# Side-chain changes in a minibinder against FlgN

The starting design was a 64-residue helical minibinder set against the helices of FlgN, a flagellar biosynthesis protein from Gammaproteobacteria. All structures and binding outcomes described here were computed, not measured.

Target sequence: MMPSTATQLENVIDNGIDGASRLLACLGRERAALETQDATQLLELAGEKQACLDELEKLEAQRTDLLQQRKLGNDDAGMQRLLDGTRSAANWQRYLDLAARCQAENQTNGAIIRLRHQQISAALAVISGERQSTYGPSGDRPAAQSRALAQA

Starting binder: MKLERYLKYAQSSDPIKRILGFIYVETIYNGDYEKYAKALAKLQRVLRNGGVIDEEDEEEEEEE

The predicted pose of the binder on its target:
Amino acid sequence: MMPSTATQLENVIDNGIDGASRLLACLGRERAALETQDATQLLELAGEKQACLDELEKLEAQRTDLLQQRKLGNDDAGMQRLLDGTRSAANWQRYLDLAARCQAENQTNGAIIRLRHQQISAALAVISGERQSTYGPSGDRPAAQSRALAQA
Amino acid sequence: MKLERYLKYAQSSDPIKRILGFIYVETIYNGDYEKYAKALAKLQRVLRNGGVIDEEDEEEEEEE
Repeated sequence: MMPSTATQLENVIDNGIDGASRLLACLGRERAALETQDATQLLELAGEKQACLDELEKLEAQRTDLLQQRKLGNDDAGMQRLLDGTRSAANWQRYLDLAARCQAENQTNGAIIRLRHQQISAALAVISGERQSTYGPSGDRPAAQSRALAQA
Repeated sequence: MKLERYLKYAQSSDPIKRILGFIYVETIYNGDYEKYAKALAKLQRVLRNGGVIDEEDEEEEEEE
């Protein structure tokens, strides 16, 4: 006996909530790793993030098939029509909310990474500039001395 | 291919697919984590060397 379309959709939404919850937890650990400046952990978490996306992609393919069977569009309006008056309507909204939180957390983590990268680049530039200023107070230096930093 | 699928996802009217596409493209495909990790490792090496920039670090700067 095949489950109804409603039961199949309910299962996809429930599995989506679980998958989005795992992705959100992964993003939280990513935020913590940024605070500890652990580059190795960040790369491991990127792999875990990809695995979460792979799982959610499989679920979205299933959801797409179910919507096509009902000749509904792949959008929120199609889902709301399909779920109106059912217990699954609340779970669909919860899934949307979790996914939106994942996007927001990911954007924040990305902004932190870009800011930290800029700070590191600025620090490296200061270190390079300090190494170039080795002439005495007279200031009369041939260009050849400016290459001493590159020989270190 | 994964990139092509996620780019289509990011353009989708489907809210879940859009979110997945944005997450993939912004942080996994663009390599922001790799850029940060390389820069952090470089800074740590420079600080261990008493602030001296070596040939390996200079090559990494040119790649940027």

Binder helix 1 faced the target's acidic D54 and E57. Helix 2 laid I16, I19, L20 and I23 along a surface including target L53, L56, W92 and A99, while helix 3 ran from target E30 and L42 toward I120 and I127. Each variant was made from, and compared with, the working design, meaning the best so far.

## Helix 3 and the acidic patch

The variant Y36K, L40M, K42V, E64D was far inferior by the score. In helix 3, binder Y36 had lain against target L42, I113, R116, H117 and I120; lysine kept only I113 and H117. M40 exchanged target A39 for R116, and V42 scarcely reached L124. Reduced nonpolar coverage was a plausible cause.

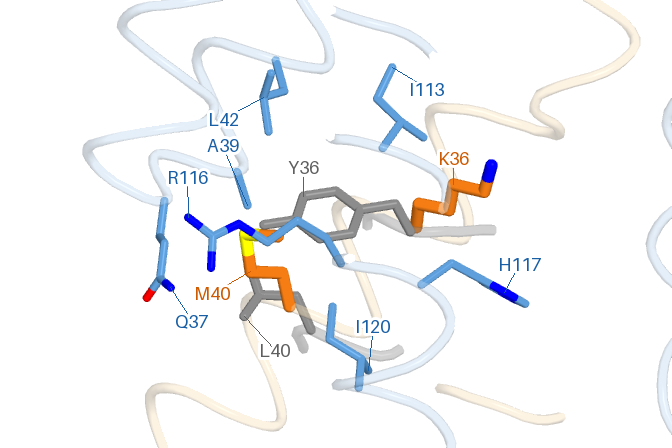
Y36K and L40M near target L42, I113, R116 and I120, with old side chains gray, new ones orange and target residues blue. Throughout, dashed lines are the polar contacts of just the one model drawn; the text follows the consensus of the predictions, so the two can differ.

Y9K, D14E, A37K and V52M together scored as inferior. K9 in helix 1 formed salt bridges with target E57 and E60, and loop residue E14 kept the bridge to R63 while remaining near the like-charged E60. Despite the added charge pairing, binder K2 and Y33 lost their bonds to target D54 and K49.

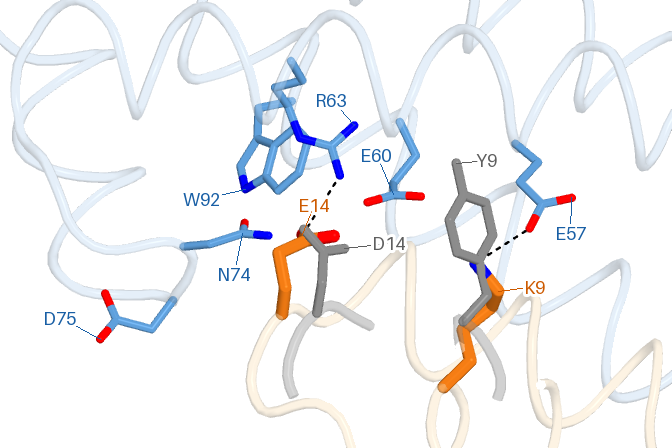
D14E and Y9K beside target E57, E60, R63 and N74.

## Helix 2 and the central surface

The score placed Y6F, P15I, T27V and E64L as far inferior. Removing the hydroxyls of binder Y6 and T27 removed hydrogen bonds to target E57 and K49. At the start of helix 2, I15 only grazed target D76 and L96, whereas proline had rested on D75 and L96. Any of these losses could have contributed.

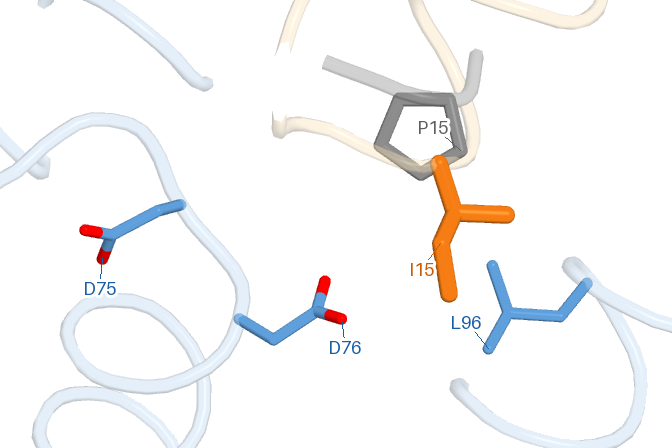
P15I with target D75, D76 and L96.

Pairing I16T with I23L gave a far inferior variant that could not be placed reliably. Binder I16 had nestled among target E60, W92, Y95 and L96, and I23 among L53, C102, Q103 and N106. Threonine is smaller and more polar, and leucine branches differently, so either may have spoiled the fit.

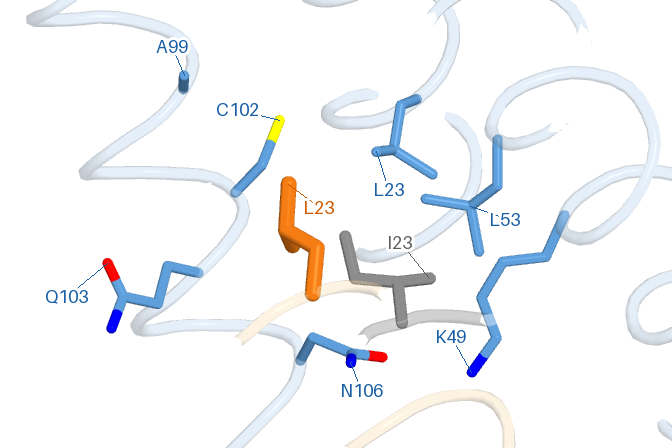
I23L among target L53, C102, Q103 and N106.

The combination I16F, K17Y, E26N, T27A was also far inferior, with no dependable binding geometry. Aromatic rings at binder positions 16 and 17 may have crowded the region around target E60, and alanine lacked the hydroxyl through which T27 had bonded to target K49.

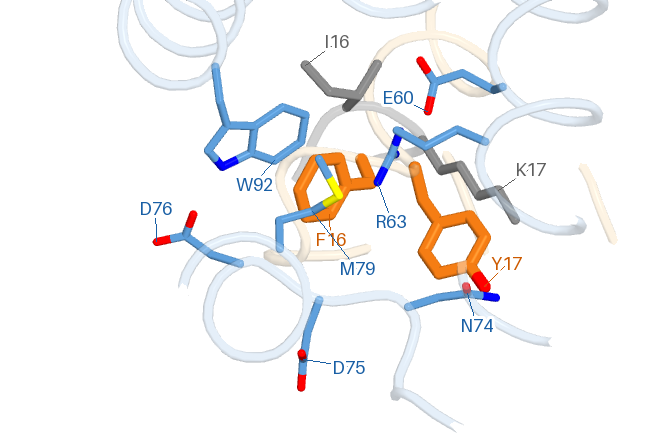
I16F and K17Y, overlaid on the earlier pose, near target E60, R63 and W92.

## Along the flanks of helices 2 and 3

With Y24K, L40Y, L43F and I53D, the design was inferior by the score. Binder K24 gained a salt bridge to target D54, Y40 hydrogen-bonded to Q37, and F43 extended to A123. However, binder K2 lost D54, and loop residue 53 left target S128. The contacts did not clearly explain the net decline.

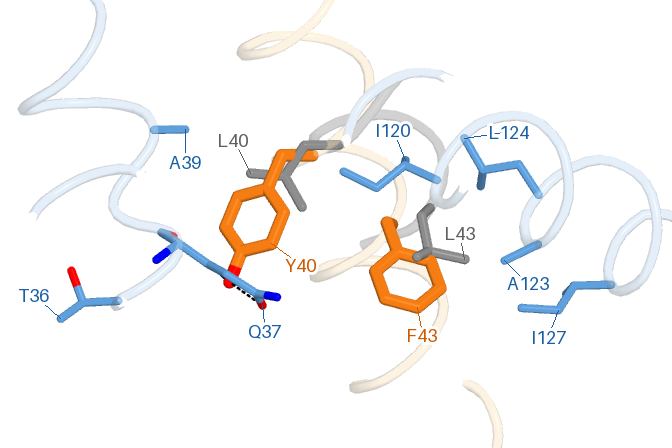
L40Y and L43F facing target Q37, A39, I120, A123 and L124.

T27S with E34V left the score essentially unchanged. Serine preserved the hydrogen bond to target K49 and added another to N106, although binder Y33 lost its own bond to K49. Binder E34 had only brushed target L43, leaving little to lose. Neither mutation was retained.

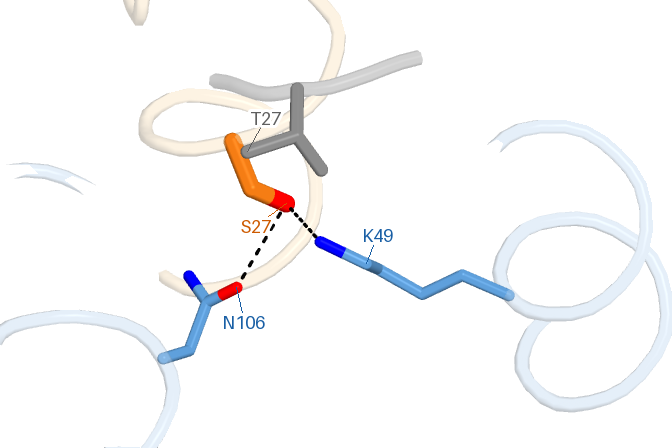
T27S beside target K49 and N106.

An inferior score followed K2T, I28E, V46R and E61M. Threonine gave up the salt bridge to target D54, and R46 in helix 3 leaned on target L124 instead of I127. A charged side chain may have suited that nonpolar surface poorly. Binder E28 and M61 made no lasting contact.

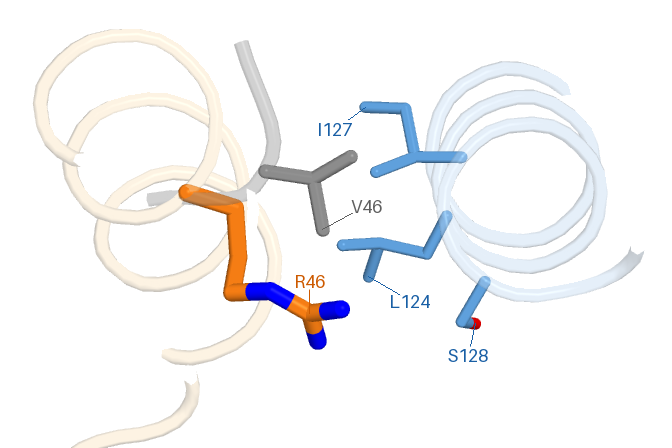
V46R near target L124, I127 and S128.

## The nonpolar faces and adjoining loops

I16Q, L20M, T27L and K35Y proved far inferior, and the binder's position became uncertain. Glutamine put an amide where I16 had met target W92 and L96, while leucine could not supply T27's hydrogen bond. Both were plausible liabilities, as was replacing L20 against target L56.

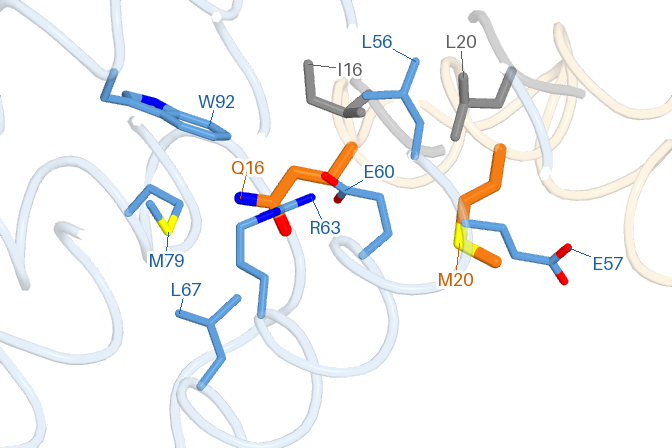
I16Q and L20M, overlaid on the earlier pose, with target L56, E60 and W92.

The variant carrying D14Y, E26Y, I28Q and K42V was far inferior by the score. No trustworthy arrangement emerged. Loop residue D14 had paired with target R63, a salt bridge that bulky, neutral tyrosine could not replace, though its share of the decline was not isolated.

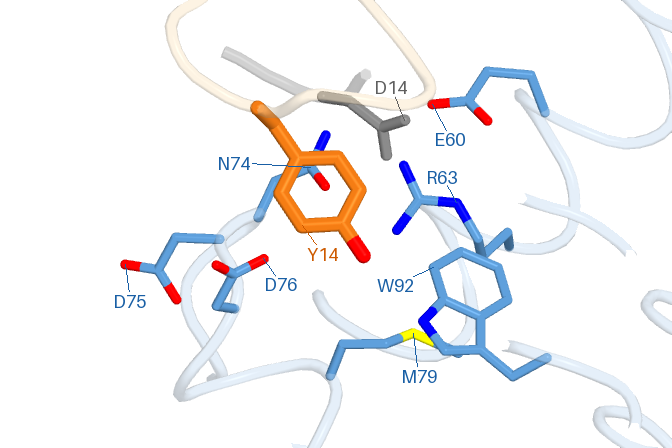
D14Y near target E60, R63 and N74.

Combining L20A, K35M, A37Q and V46L likewise produced a far inferior score, without a well-defined complex. Alanine shortened the side chain that had reached target L56, while glutamine enlarged the one beside target L43. A gap under helix 2 or crowding under helix 3 could have been responsible.

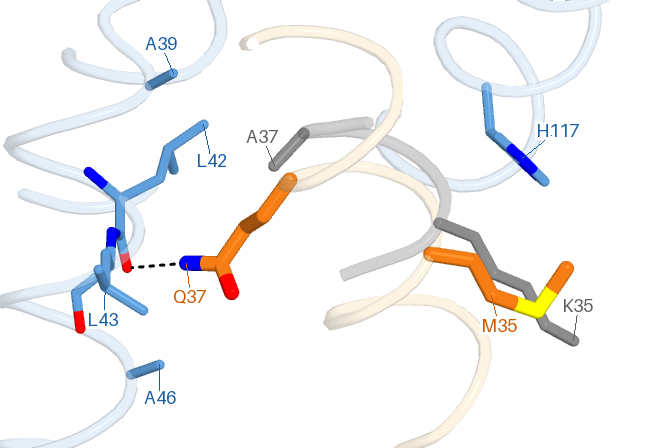
A37Q and K35M with target L42, L43 and H117.

For K2Y, I16K, I19H and G50E, the score was far inferior and the placement unresolved. Lysine brought charge toward target W92 and L96, and histidine brought polarity toward A99 and A100. Replacing flexible G50 may also have disturbed its backbone hydrogen bond to target R131.

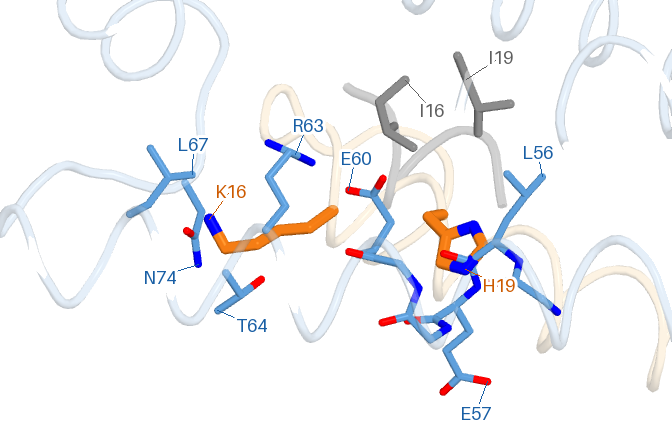
I16K and I19H, overlaid on the earlier pose, near target L56, E60 and R63.

## Aromatic sites and their neighbours

E26L, K35H, Y36D and L43I made a far inferior variant, for which no convincing pose was found. Aspartate at binder position 36 offered a short, charged group where a broad ring had covered target L42, I113 and I120, probably a poor exchange despite the nearby R116.

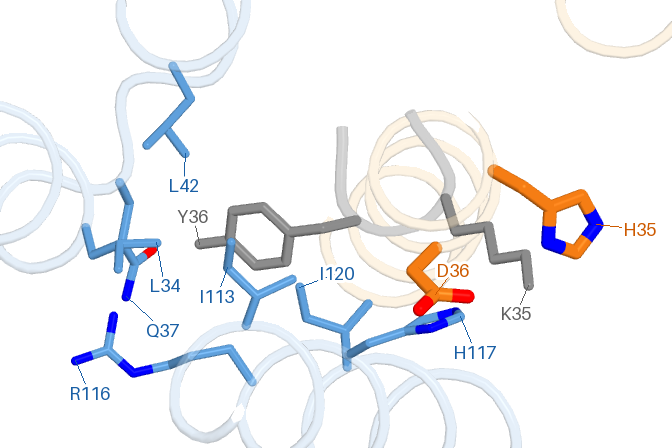
Y36D and K35H, overlaid on the earlier pose, among target L42, I113, R116 and H117.

By the score, Y24F with Y36W was inferior. W36 kept tyrosine's partners and added target L34, while F24 settled against target L53 and E57. Binder K2 and Y33 lost their bonds to target D54 and K49. Broader packing thus did not improve predicted binding, for reasons that remained uncertain.

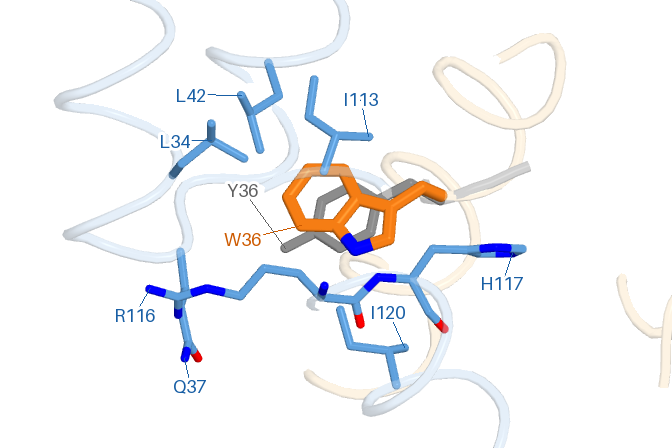
Y36W among target L34, L42, I113 and I120.

The set Y9W, K17L, T27N, L43Y was superior by the score and became the working design. W9 stayed against target E57, and L17 kept E60 but gave up lysine's hydrogen bond to T64. N27 bonded to target N106 instead of K49, and Y43 spread across I120, A123 and L124. Binder D14 and Y24 gained hydrogen bonds to target N74 and the L53 backbone. No single mutation could be credited, but the bridge from binder K2 to target D54 disappeared again, suggesting it was dispensable.

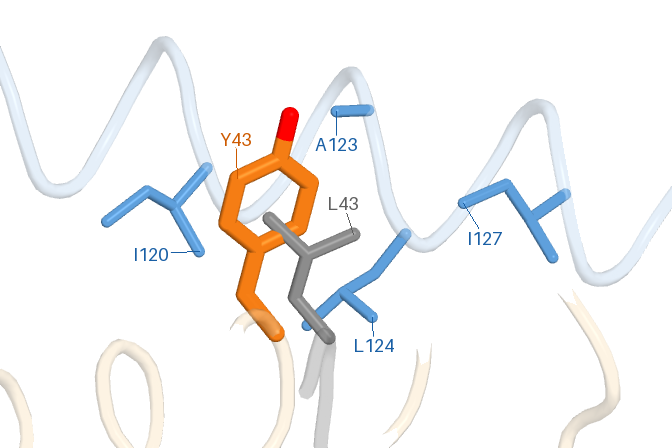
L43Y facing target I120, A123, L124 and I127.

On this new background, F22I and Y43N scored about level and were not kept. I22 still touched target Q103, whereas N43 retained I120 but lost A123 and L124. This tolerance suggested that neither aromatic ring was essential.

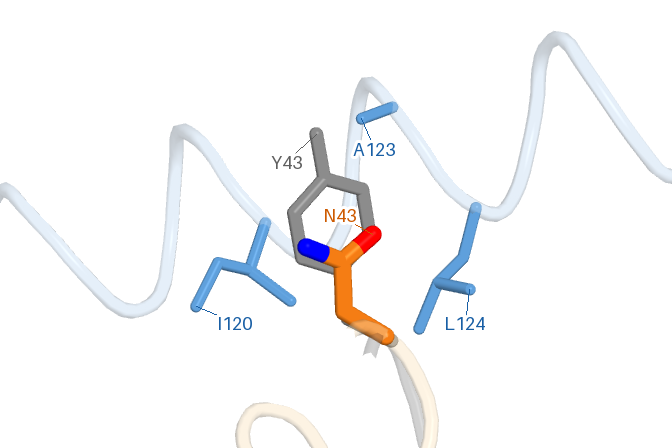
Y43N beside target I120, A123 and L124.

Introducing I19W, K35N, Y43D and E58H gave an inferior score. W19 reached target L23, L56 and C102 and bonded to the A99 backbone, but binder N27 lost its bond to target N106. D43 hardly met target I120 and L124. Extra bulk in helix 2 or charge beside those nonpolar residues may have outweighed the gains.

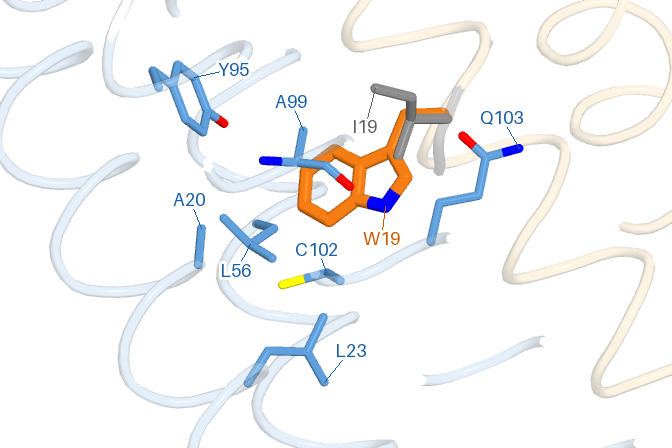
I19W among target L23, L56, A99 and C102.

The pair Y33T and A39L, both in helix 3, was far superior by the score and was carried forward. T33 kept the hydrogen bond to target K49, added one to E30, and touched L42 while giving up I113. L39 rested on target H117 and I120, which alanine had scarcely reached. A compact hydroxyl-bearing residue may have fitted the charged site better while leucine filled spare room, but their contributions were not separated.

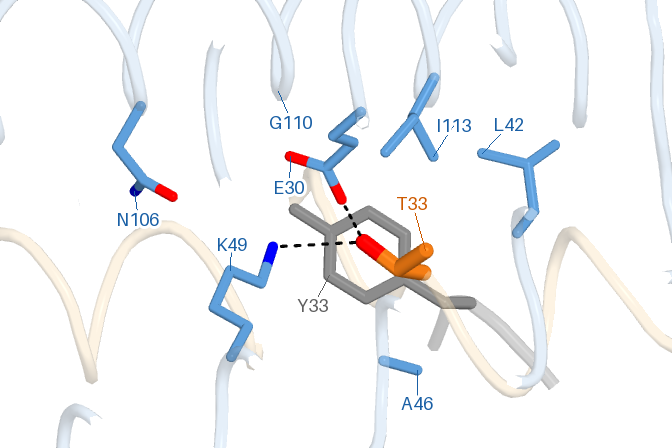
Y33T with target E30, L42, A46 and K49.

## The whole interface

The best design carried Y9W, K17L, T27N, Y33T, A39L and L43Y. It was far superior to the start by the score, and its interface was confidently predicted.

Final binder: MKLERYLKWAQSSDPILRILGFIYVENIYNGDTEKYAKLLAKYQRVLRNGGVIDEEDEEEEEEE

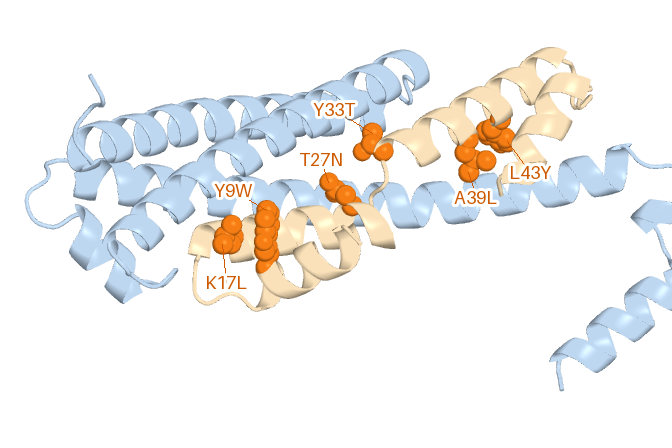
The final complex, with the target pale blue, the binder pale orange and side chains differing from the start as orange spheres.

The predictions favored an aliphatic face on binder helix 2, formed by I16, I19, L20 and I23. Every variant altering it was inferior, although each carried several mutations. Around that face, the favored design had acidic D14 opposite target R63, basic R5 opposite E57, and a small hydrogen-bonding residue at position 27 near target K49 and N106.

On helix 3, the predictions favored threonine at 33 together with leucine at 39, while retaining Y36, a small A37, and nonpolar L40 and V46. Binder positions 22 and 43 appeared more tolerant. Changes to avoid, as inferred from combined mutations, were polar or aromatic replacements at 16, nonpolar ones at 27, and charge at 36, 43 or 46. Additional contacts alone did not ensure stronger predicted binding.